The target is a PaaI family thioesterase from Cryomorphaceae.

Target sequence: MNEILKKYDKVNAFGALLGLELNVIEPGKVVYRMEITEKHLSNPAAAHGGAIASMMDGILGVSALSLATEKHRLVSTVEFKINYFAPIKLGDKLVGVGQVVFEGNRLISSEGTIYCENENMNVVCKGLGTFNSYPVEKNMMLGGEGDGD

Starting binder: SKLEEIAEQFAPVLRNAEALLERIKSGSISPEEARKKAPLITILFLDLLARLKKYLEEESEEGGEEEQ

A model of the two together, with the target as the first chain:
């Protein structure tokens, strides 16, 4: 994992709050794990859809980021979609796999699937996202716009 | 413990790998299904091996000792 990715993972306070565990398998391919505890629940019977969406955002976004940072680029989310297929409950052990499926000059698209490991790897969620890449040395914090270079 | 947690995560991946191998040997899995399952199992093994390697490196650096 390169230095930019290590810094991202280290400072991701929201990921730490959720208990997200990242592993970058290779640039453009990641695994995330998250166990559902009471803090993830929307009610006693089910995990909050927003908590699951946050896991998917990490899956899709870091797949793209891990590829972009190999070229000294960062990413920002253009959009992502998530489909929920099955209920997720307290104690479920989720594993998500993310992969880049398209890399253009500025746009990177990734797909993600979340499985419930304790339910025989049942697919509980799928997502697709598009991200804009930009040079890390650009003063994007000041300008906030993508660079096509 | 962290080691026990990692070991528990290995068990289902190993079972899925063994089941896949048995279906391949028996010819009861279609080539299409095999092409879907093998990459997923591979990724999950790589993930767990990386986690185990990291844990063992951290234990050896800190002189931690776990009974077996």

All structures and binding outcomes here are computed predictions, and none comes from an assay.

## Candidate 1

Mutating binder lysine 2 to glycine and isoleucine 43 to valine left the design about level with the start in the prediction. Neither version had a reliably modelled placement on the target, so no contacts could be compared. The start remained the running best.

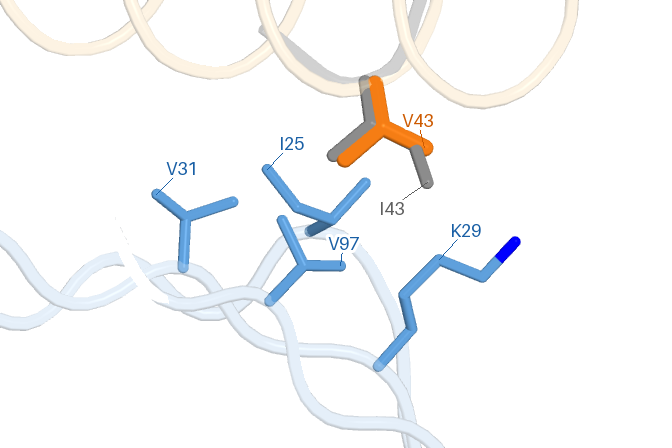
Isoleucine 43 to valine, with the old side chain gray, the new one orange, and target Ile25, Lys29, Val31 and Val97 blue. Dashes in these pictures mark polar contacts in a single prediction; only those that persist from model to model count as bonds in the text.

## Candidate 2

Glutamine 9 to histidine with aspartate 47 to glutamate also came out roughly even. The binding position was still uncertain, and neither mutation was kept.

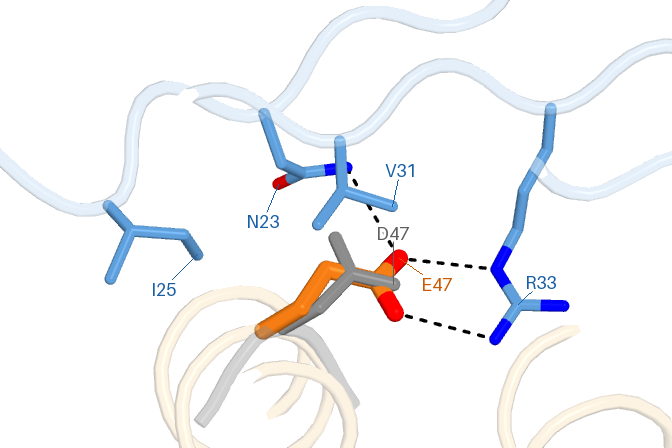
Aspartate 47 to glutamate, with target Asn23, Ile25, Val31 and Arg33.

## Candidate 3

With leucine 44 to glutamine and arginine 51 to aspartate, the binder came out behind in the prediction. These helix 2 mutations removed a hydrophobic side chain and reversed a charge, but without a dependable pose, contacts could not explain the result.

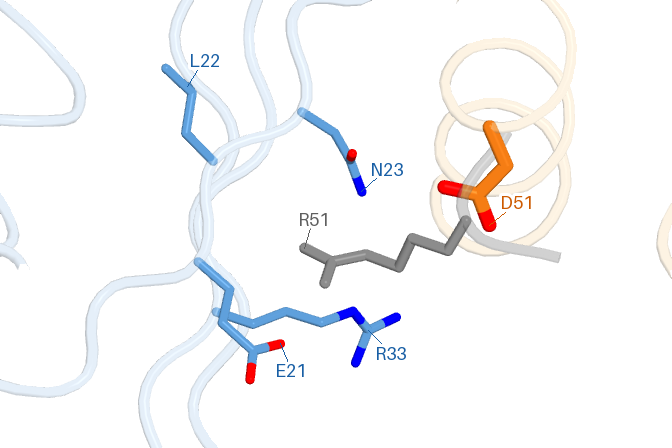
Arginine 51 to aspartate, with target Glu21, Leu22, Asn23 and Arg33.

## Candidate 4

Glutamine 9 to serine came out ahead in the prediction and became the running best. The binder now had a credible placement, with Ser9 on helix 1 hydrogen bonding to Glu117 in a target loop. A short hydroxyl side chain may have let the helix approach closely while satisfying that carboxylate.

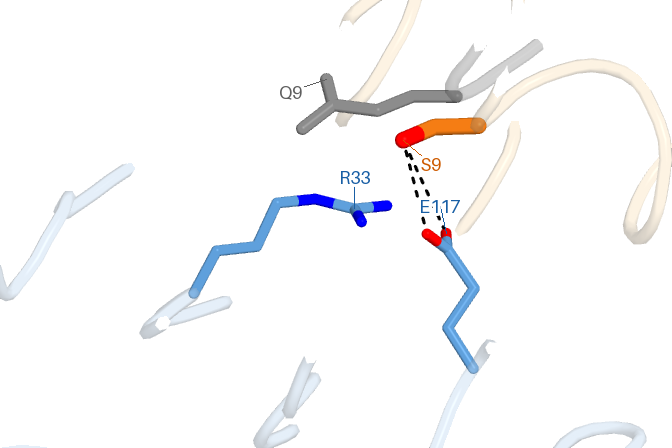
Glutamine 9 to serine, with target Arg33 and Glu117.

## Candidate 5

Asparagine 16 to tyrosine plus alanine 19 to glutamate came out ahead in the prediction, and both were carried forward. Asn16 had only grazed target Met121, whereas Tyr16 lay against both Asn120 and Met121. Ala19 had lacked a consistent partner, while Glu19 hydrogen bonded to target Asn120.

This extra hold from helix 1 apparently outweighed the loss of binder Leu46's contact with target Ile25, though the credit could not be divided between the mutations.

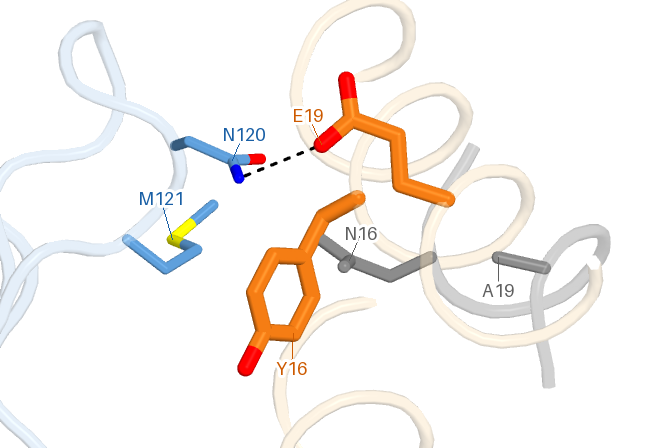
Asparagine 16 to tyrosine and alanine 19 to glutamate, with target Asn120 and Met121.

## Candidate 6

Changing glutamate 8 to alanine finished about level with the running best and was not kept. Glu8 had merely brushed target Lys93, and Ala8 made no lasting contact, so there was probably little to lose in this background.

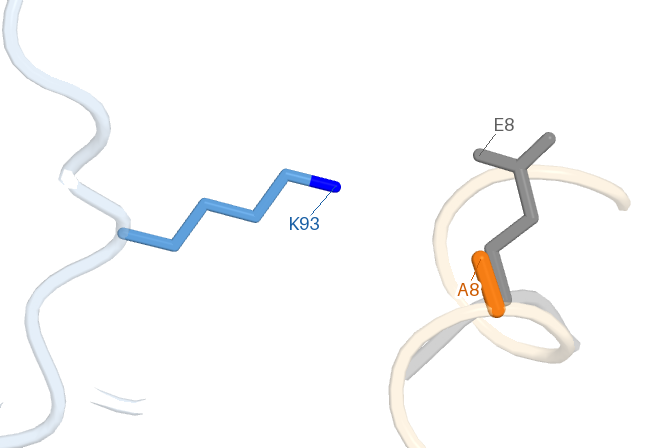
Glutamate 8 to alanine, with target Lys93.

## Candidate 7

Leucine 44 to tryptophan together with arginine 51 to leucine came out far behind in the prediction. Leu44 had rested on target Met121. Arg51 had formed a salt bridge and a backbone hydrogen bond with target Glu21, and packed against Glu21 and the like-charged Arg33.

The mutant no longer had a trustworthy pose. Tryptophan may have been too bulky, and leucine could not replace arginine's polar bonds, but either or both could have been responsible.

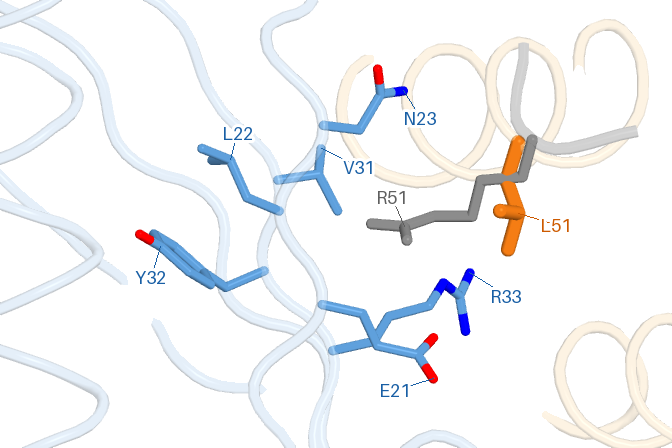
Arginine 51 to leucine, laid onto the earlier design's pose, with target Glu21, Asn23, Val31 and Arg33.

## Candidate 8

Proline 12 to asparagine came out ahead in the prediction, giving a new running best. Pro12 had simply packed against target Glu117, and Asn12 kept that contact while adding a hydrogen bond. Target Lys93 also gained hydrogen bonds to binder Ser9 and the backbone of binder Glu5, although Glu5 now sat near the like-charged target Glu35.

The amide probably suited the carboxylate better than proline's ring, and removing proline may also have steadied helix 1.

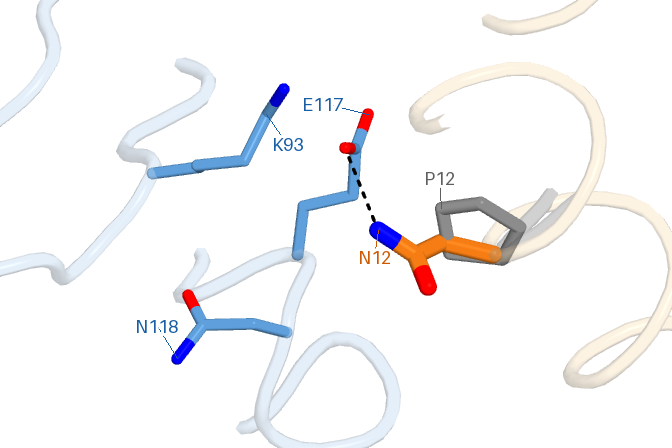
Proline 12 to asparagine, with target Lys93, Glu117 and Asn118.

## Candidate 9

The pairing of aspartate 47 to glutamine and arginine 51 to methionine came out behind in the prediction. Asp47 had hydrogen bonded to target Asn23, touched Val31 and formed a salt bridge with Arg33. Gln47 still reached these residues, but without the charge. Met51 only leaned on target Arg33, giving up arginine's salt bridge to Glu21 and its bonds to the Glu21 and Val31 backbones.

New packing of binder Val13 on target Met121 and binder Leu44 on target Val95 apparently could not offset the lost charge pairing.

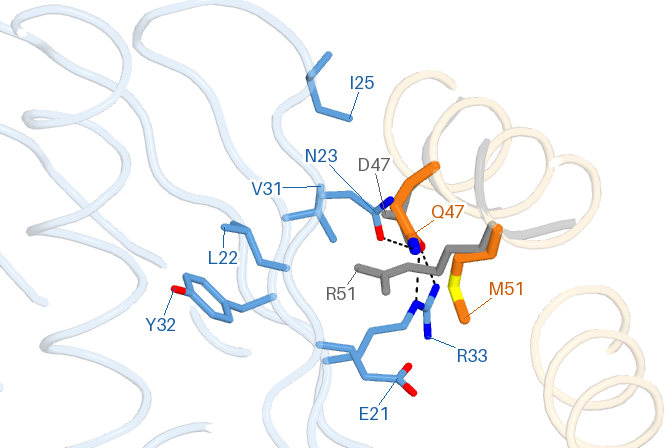
Aspartate 47 to glutamine and arginine 51 to methionine, with target Glu21, Asn23, Val31 and Arg33.

## Candidate 10

Swapping leucine 40 to isoleucine came out behind the running best in the prediction. Both side chains sat against target Tyr115, but binder Arg51 lost its hydrogen bond to the target Val31 backbone. Branching nearer the main chain may have shifted helix 2, though the local contacts offered no clear explanation.

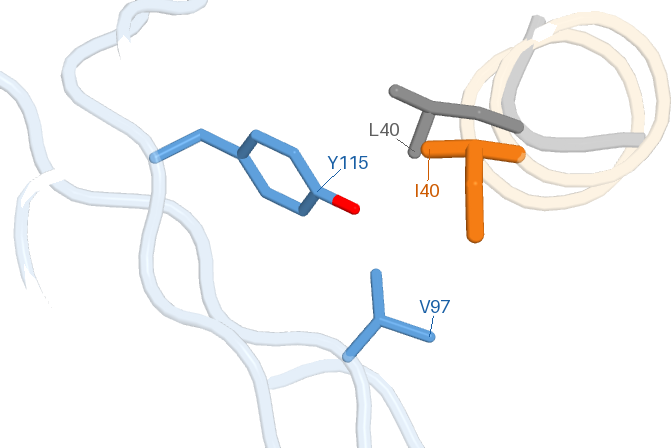
Leucine 40 to isoleucine, with target Val97 and Tyr115.

## Candidate 11

Reverting serine 9 to glutamine came out behind in the prediction. Ser9 had hydrogen bonded to target Lys93 and Glu117, while Gln9 only pressed against Arg33 and Glu117. Target Lys93 also lost its bond to the binder's Glu5 backbone and a salt bridge with binder Glu8. As candidate 4 had suggested, this spot seemed to suit a short polar side chain.

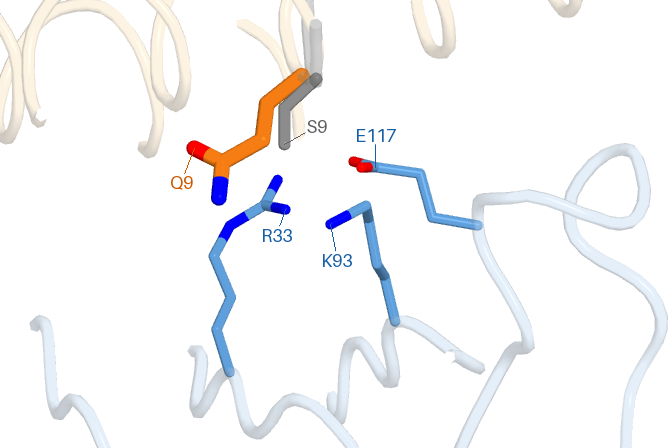
Serine 9 to glutamine, with target Arg33, Lys93 and Glu117.

## Candidate 12

In the prediction, tyrosine 16 to arginine came out behind. Arg16 still touched target Met121, but traded tyrosine's packing on Asn120 for a hydrogen bond to its backbone. Binder Leu46 regained target Ile25, while binder Lys2 lost its salt bridge to target Glu21, and binder Glu5 and Ser9 lost their bonds to target Lys93. A flexible chain may have seated helix 1 less well than a flat ring.

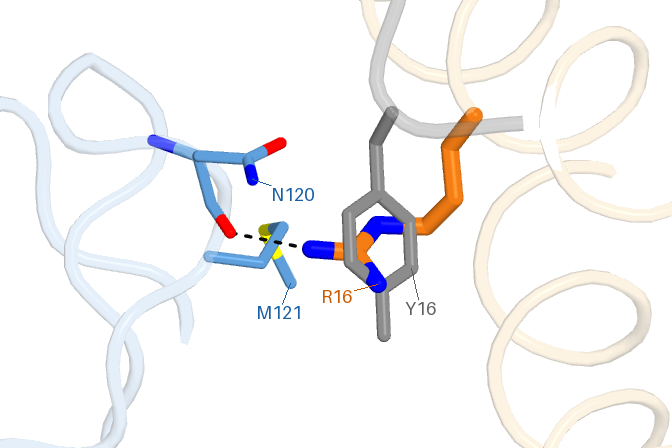
Tyrosine 16 to arginine, with target Asn120 and Met121.

## Candidate 13

Combining isoleucine 43 to leucine with aspartate 47 to methionine came out far behind in the prediction. Ile43 had touched target Val97, and Leu43 reached Ile25 and Lys29 too. Met47 lay across target Val31, Arg33 and Val95, without aspartate's hydrogen bond to Asn23 or salt bridge to Arg33.

Binder Leu44 gained target Val95, but binder Leu48 left target Arg33 and binder Ser9 let go of target Lys93. Wider nonpolar contact seemed a poor substitute for polar bonds, although neither mutation was tested alone.

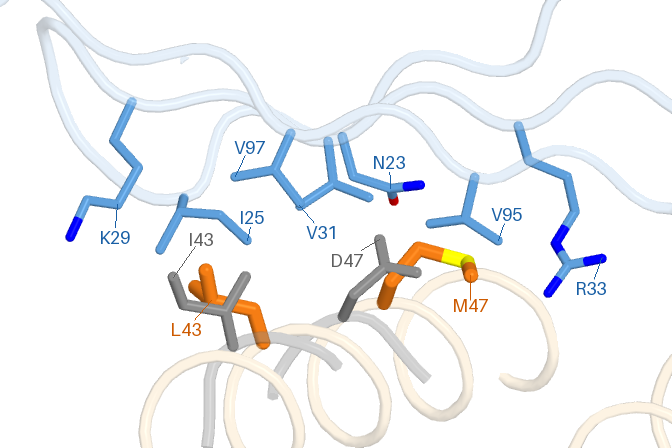
Aspartate 47 to methionine and isoleucine 43 to leucine, with target Asn23, Ile25, Arg33, Val95 and Val97.

## Candidate 14

On its own, aspartate 47 to serine came out behind in the prediction. Ser47 touched target Asn23 and Val31 and hydrogen bonded to Arg33, but the salt bridge and the bond to Asn23 were gone. Binder Leu44 picked up target Val95, while binder Glu5, Glu8 and Ser9 lost their bonds to target Lys93. This single mutation suggested that aspartate's charge and reach mattered here.

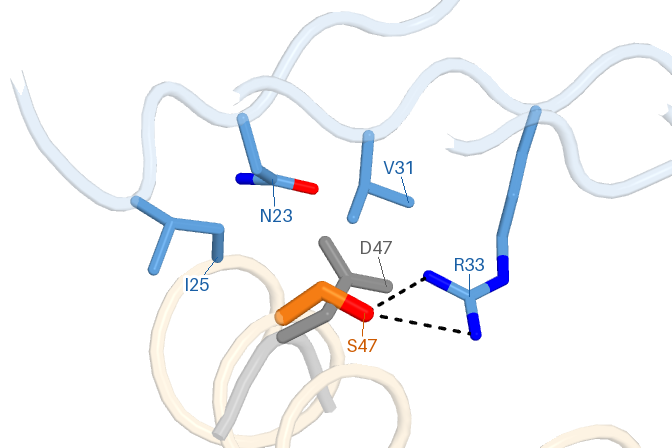
Aspartate 47 to serine, with target Asn23, Ile25, Val31 and Arg33.

## Candidate 15

The mutation of tyrosine 16 to isoleucine came out behind in the prediction. Ile16 contacted target Asn120 and Met121 as tyrosine had, though the binder's Glu5 backbone lost its bond to target Lys93. Taken with the arginine result, this hinted that the broad aromatic face fitted this patch better.

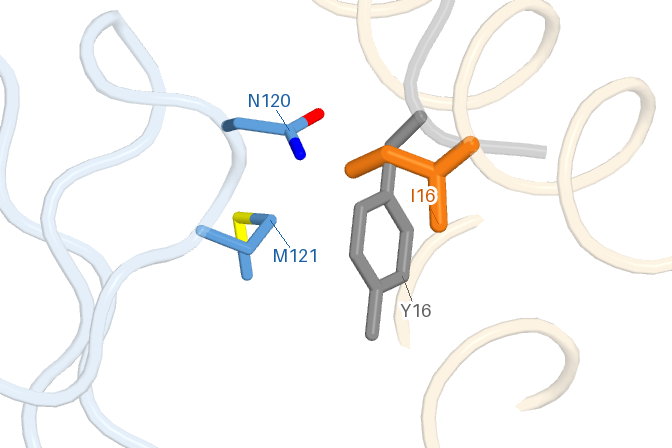
Tyrosine 16 to isoleucine, with target Asn120 and Met121.

## Candidate 16

Lysine 2 to asparagine alongside aspartate 47 to glutamate came out behind in the prediction. Asn2 gave up lysine's salt bridge to target Glu21 and found no stable replacement. Glu47 kept aspartate's bonds to target Asn23 and Arg33 and packed more widely, reaching Ile25.

However, binder Leu48 lost target Arg33, and binder Arg51 lost its bond to the target Val31 backbone. The missing lysine, the longer acid or both may have caused the drop.

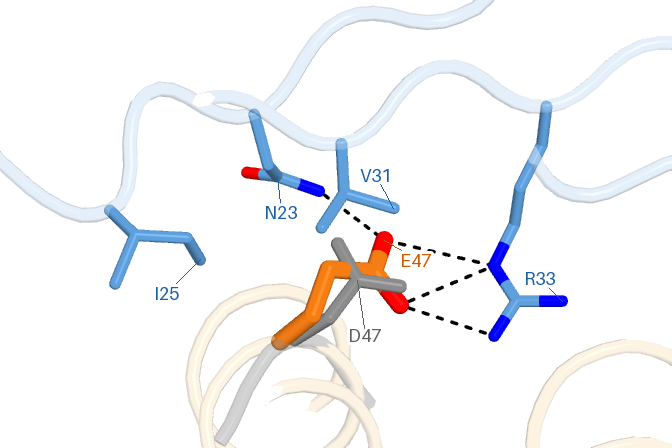
Aspartate 47 to glutamate, with target Asn23, Ile25, Val31 and Arg33.

## What the predictions favored

Candidate 8 was the best overall, coming out far ahead of the start in the prediction, with a confidently modelled interface. It carried glutamine 9 to serine, proline 12 to asparagine, asparagine 16 to tyrosine and alanine 19 to glutamate.

Final binder: SKLEEIAESFANVLRYAEELLERIKSGSISPEEARKKAPLITILFLDLLARLKKYLEEESEEGGEEEQ

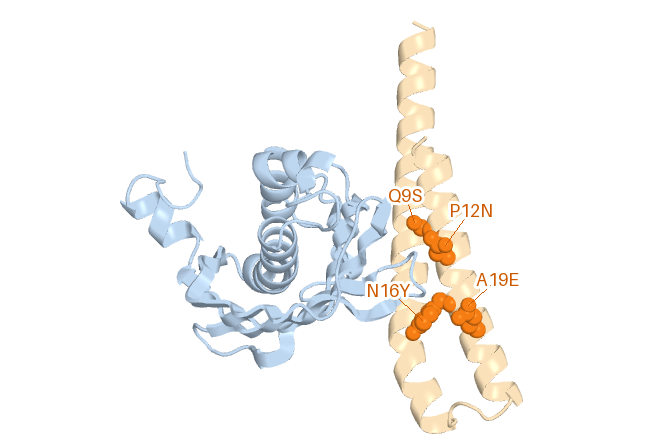
The final complex, with the target pale blue, the binder pale orange and the side chains that differ from the start as orange spheres.

On helix 1, the predictions favored compact hydrogen bonders: Ser9 for target Lys93 and Glu117, and Asn12 for Glu117. They preferred aromatic Tyr16 against target Asn120 and Met121, accompanied by Glu19 bonding to Asn120. Binder Lys2 and Glu8 paired with target Glu21 and Lys93, though their individual value was uncertain.

On helix 2, they favored keeping Asp47 for target Asn23 and Arg33, and Arg51 for target Glu21 and the nearby backbone. Medium-sized hydrophobic residues surrounded these charges: binder Leu40, Ile43, Leu44 and Leu48 met target Tyr115, Val97, Met121 and Arg33, respectively.

The predictions disfavored glutamine at binder position 9, proline at 12, arginine or isoleucine at 16, and isoleucine at 40. Every candidate that removed the native charge at 47 or 51 came out behind, even when it gained packing.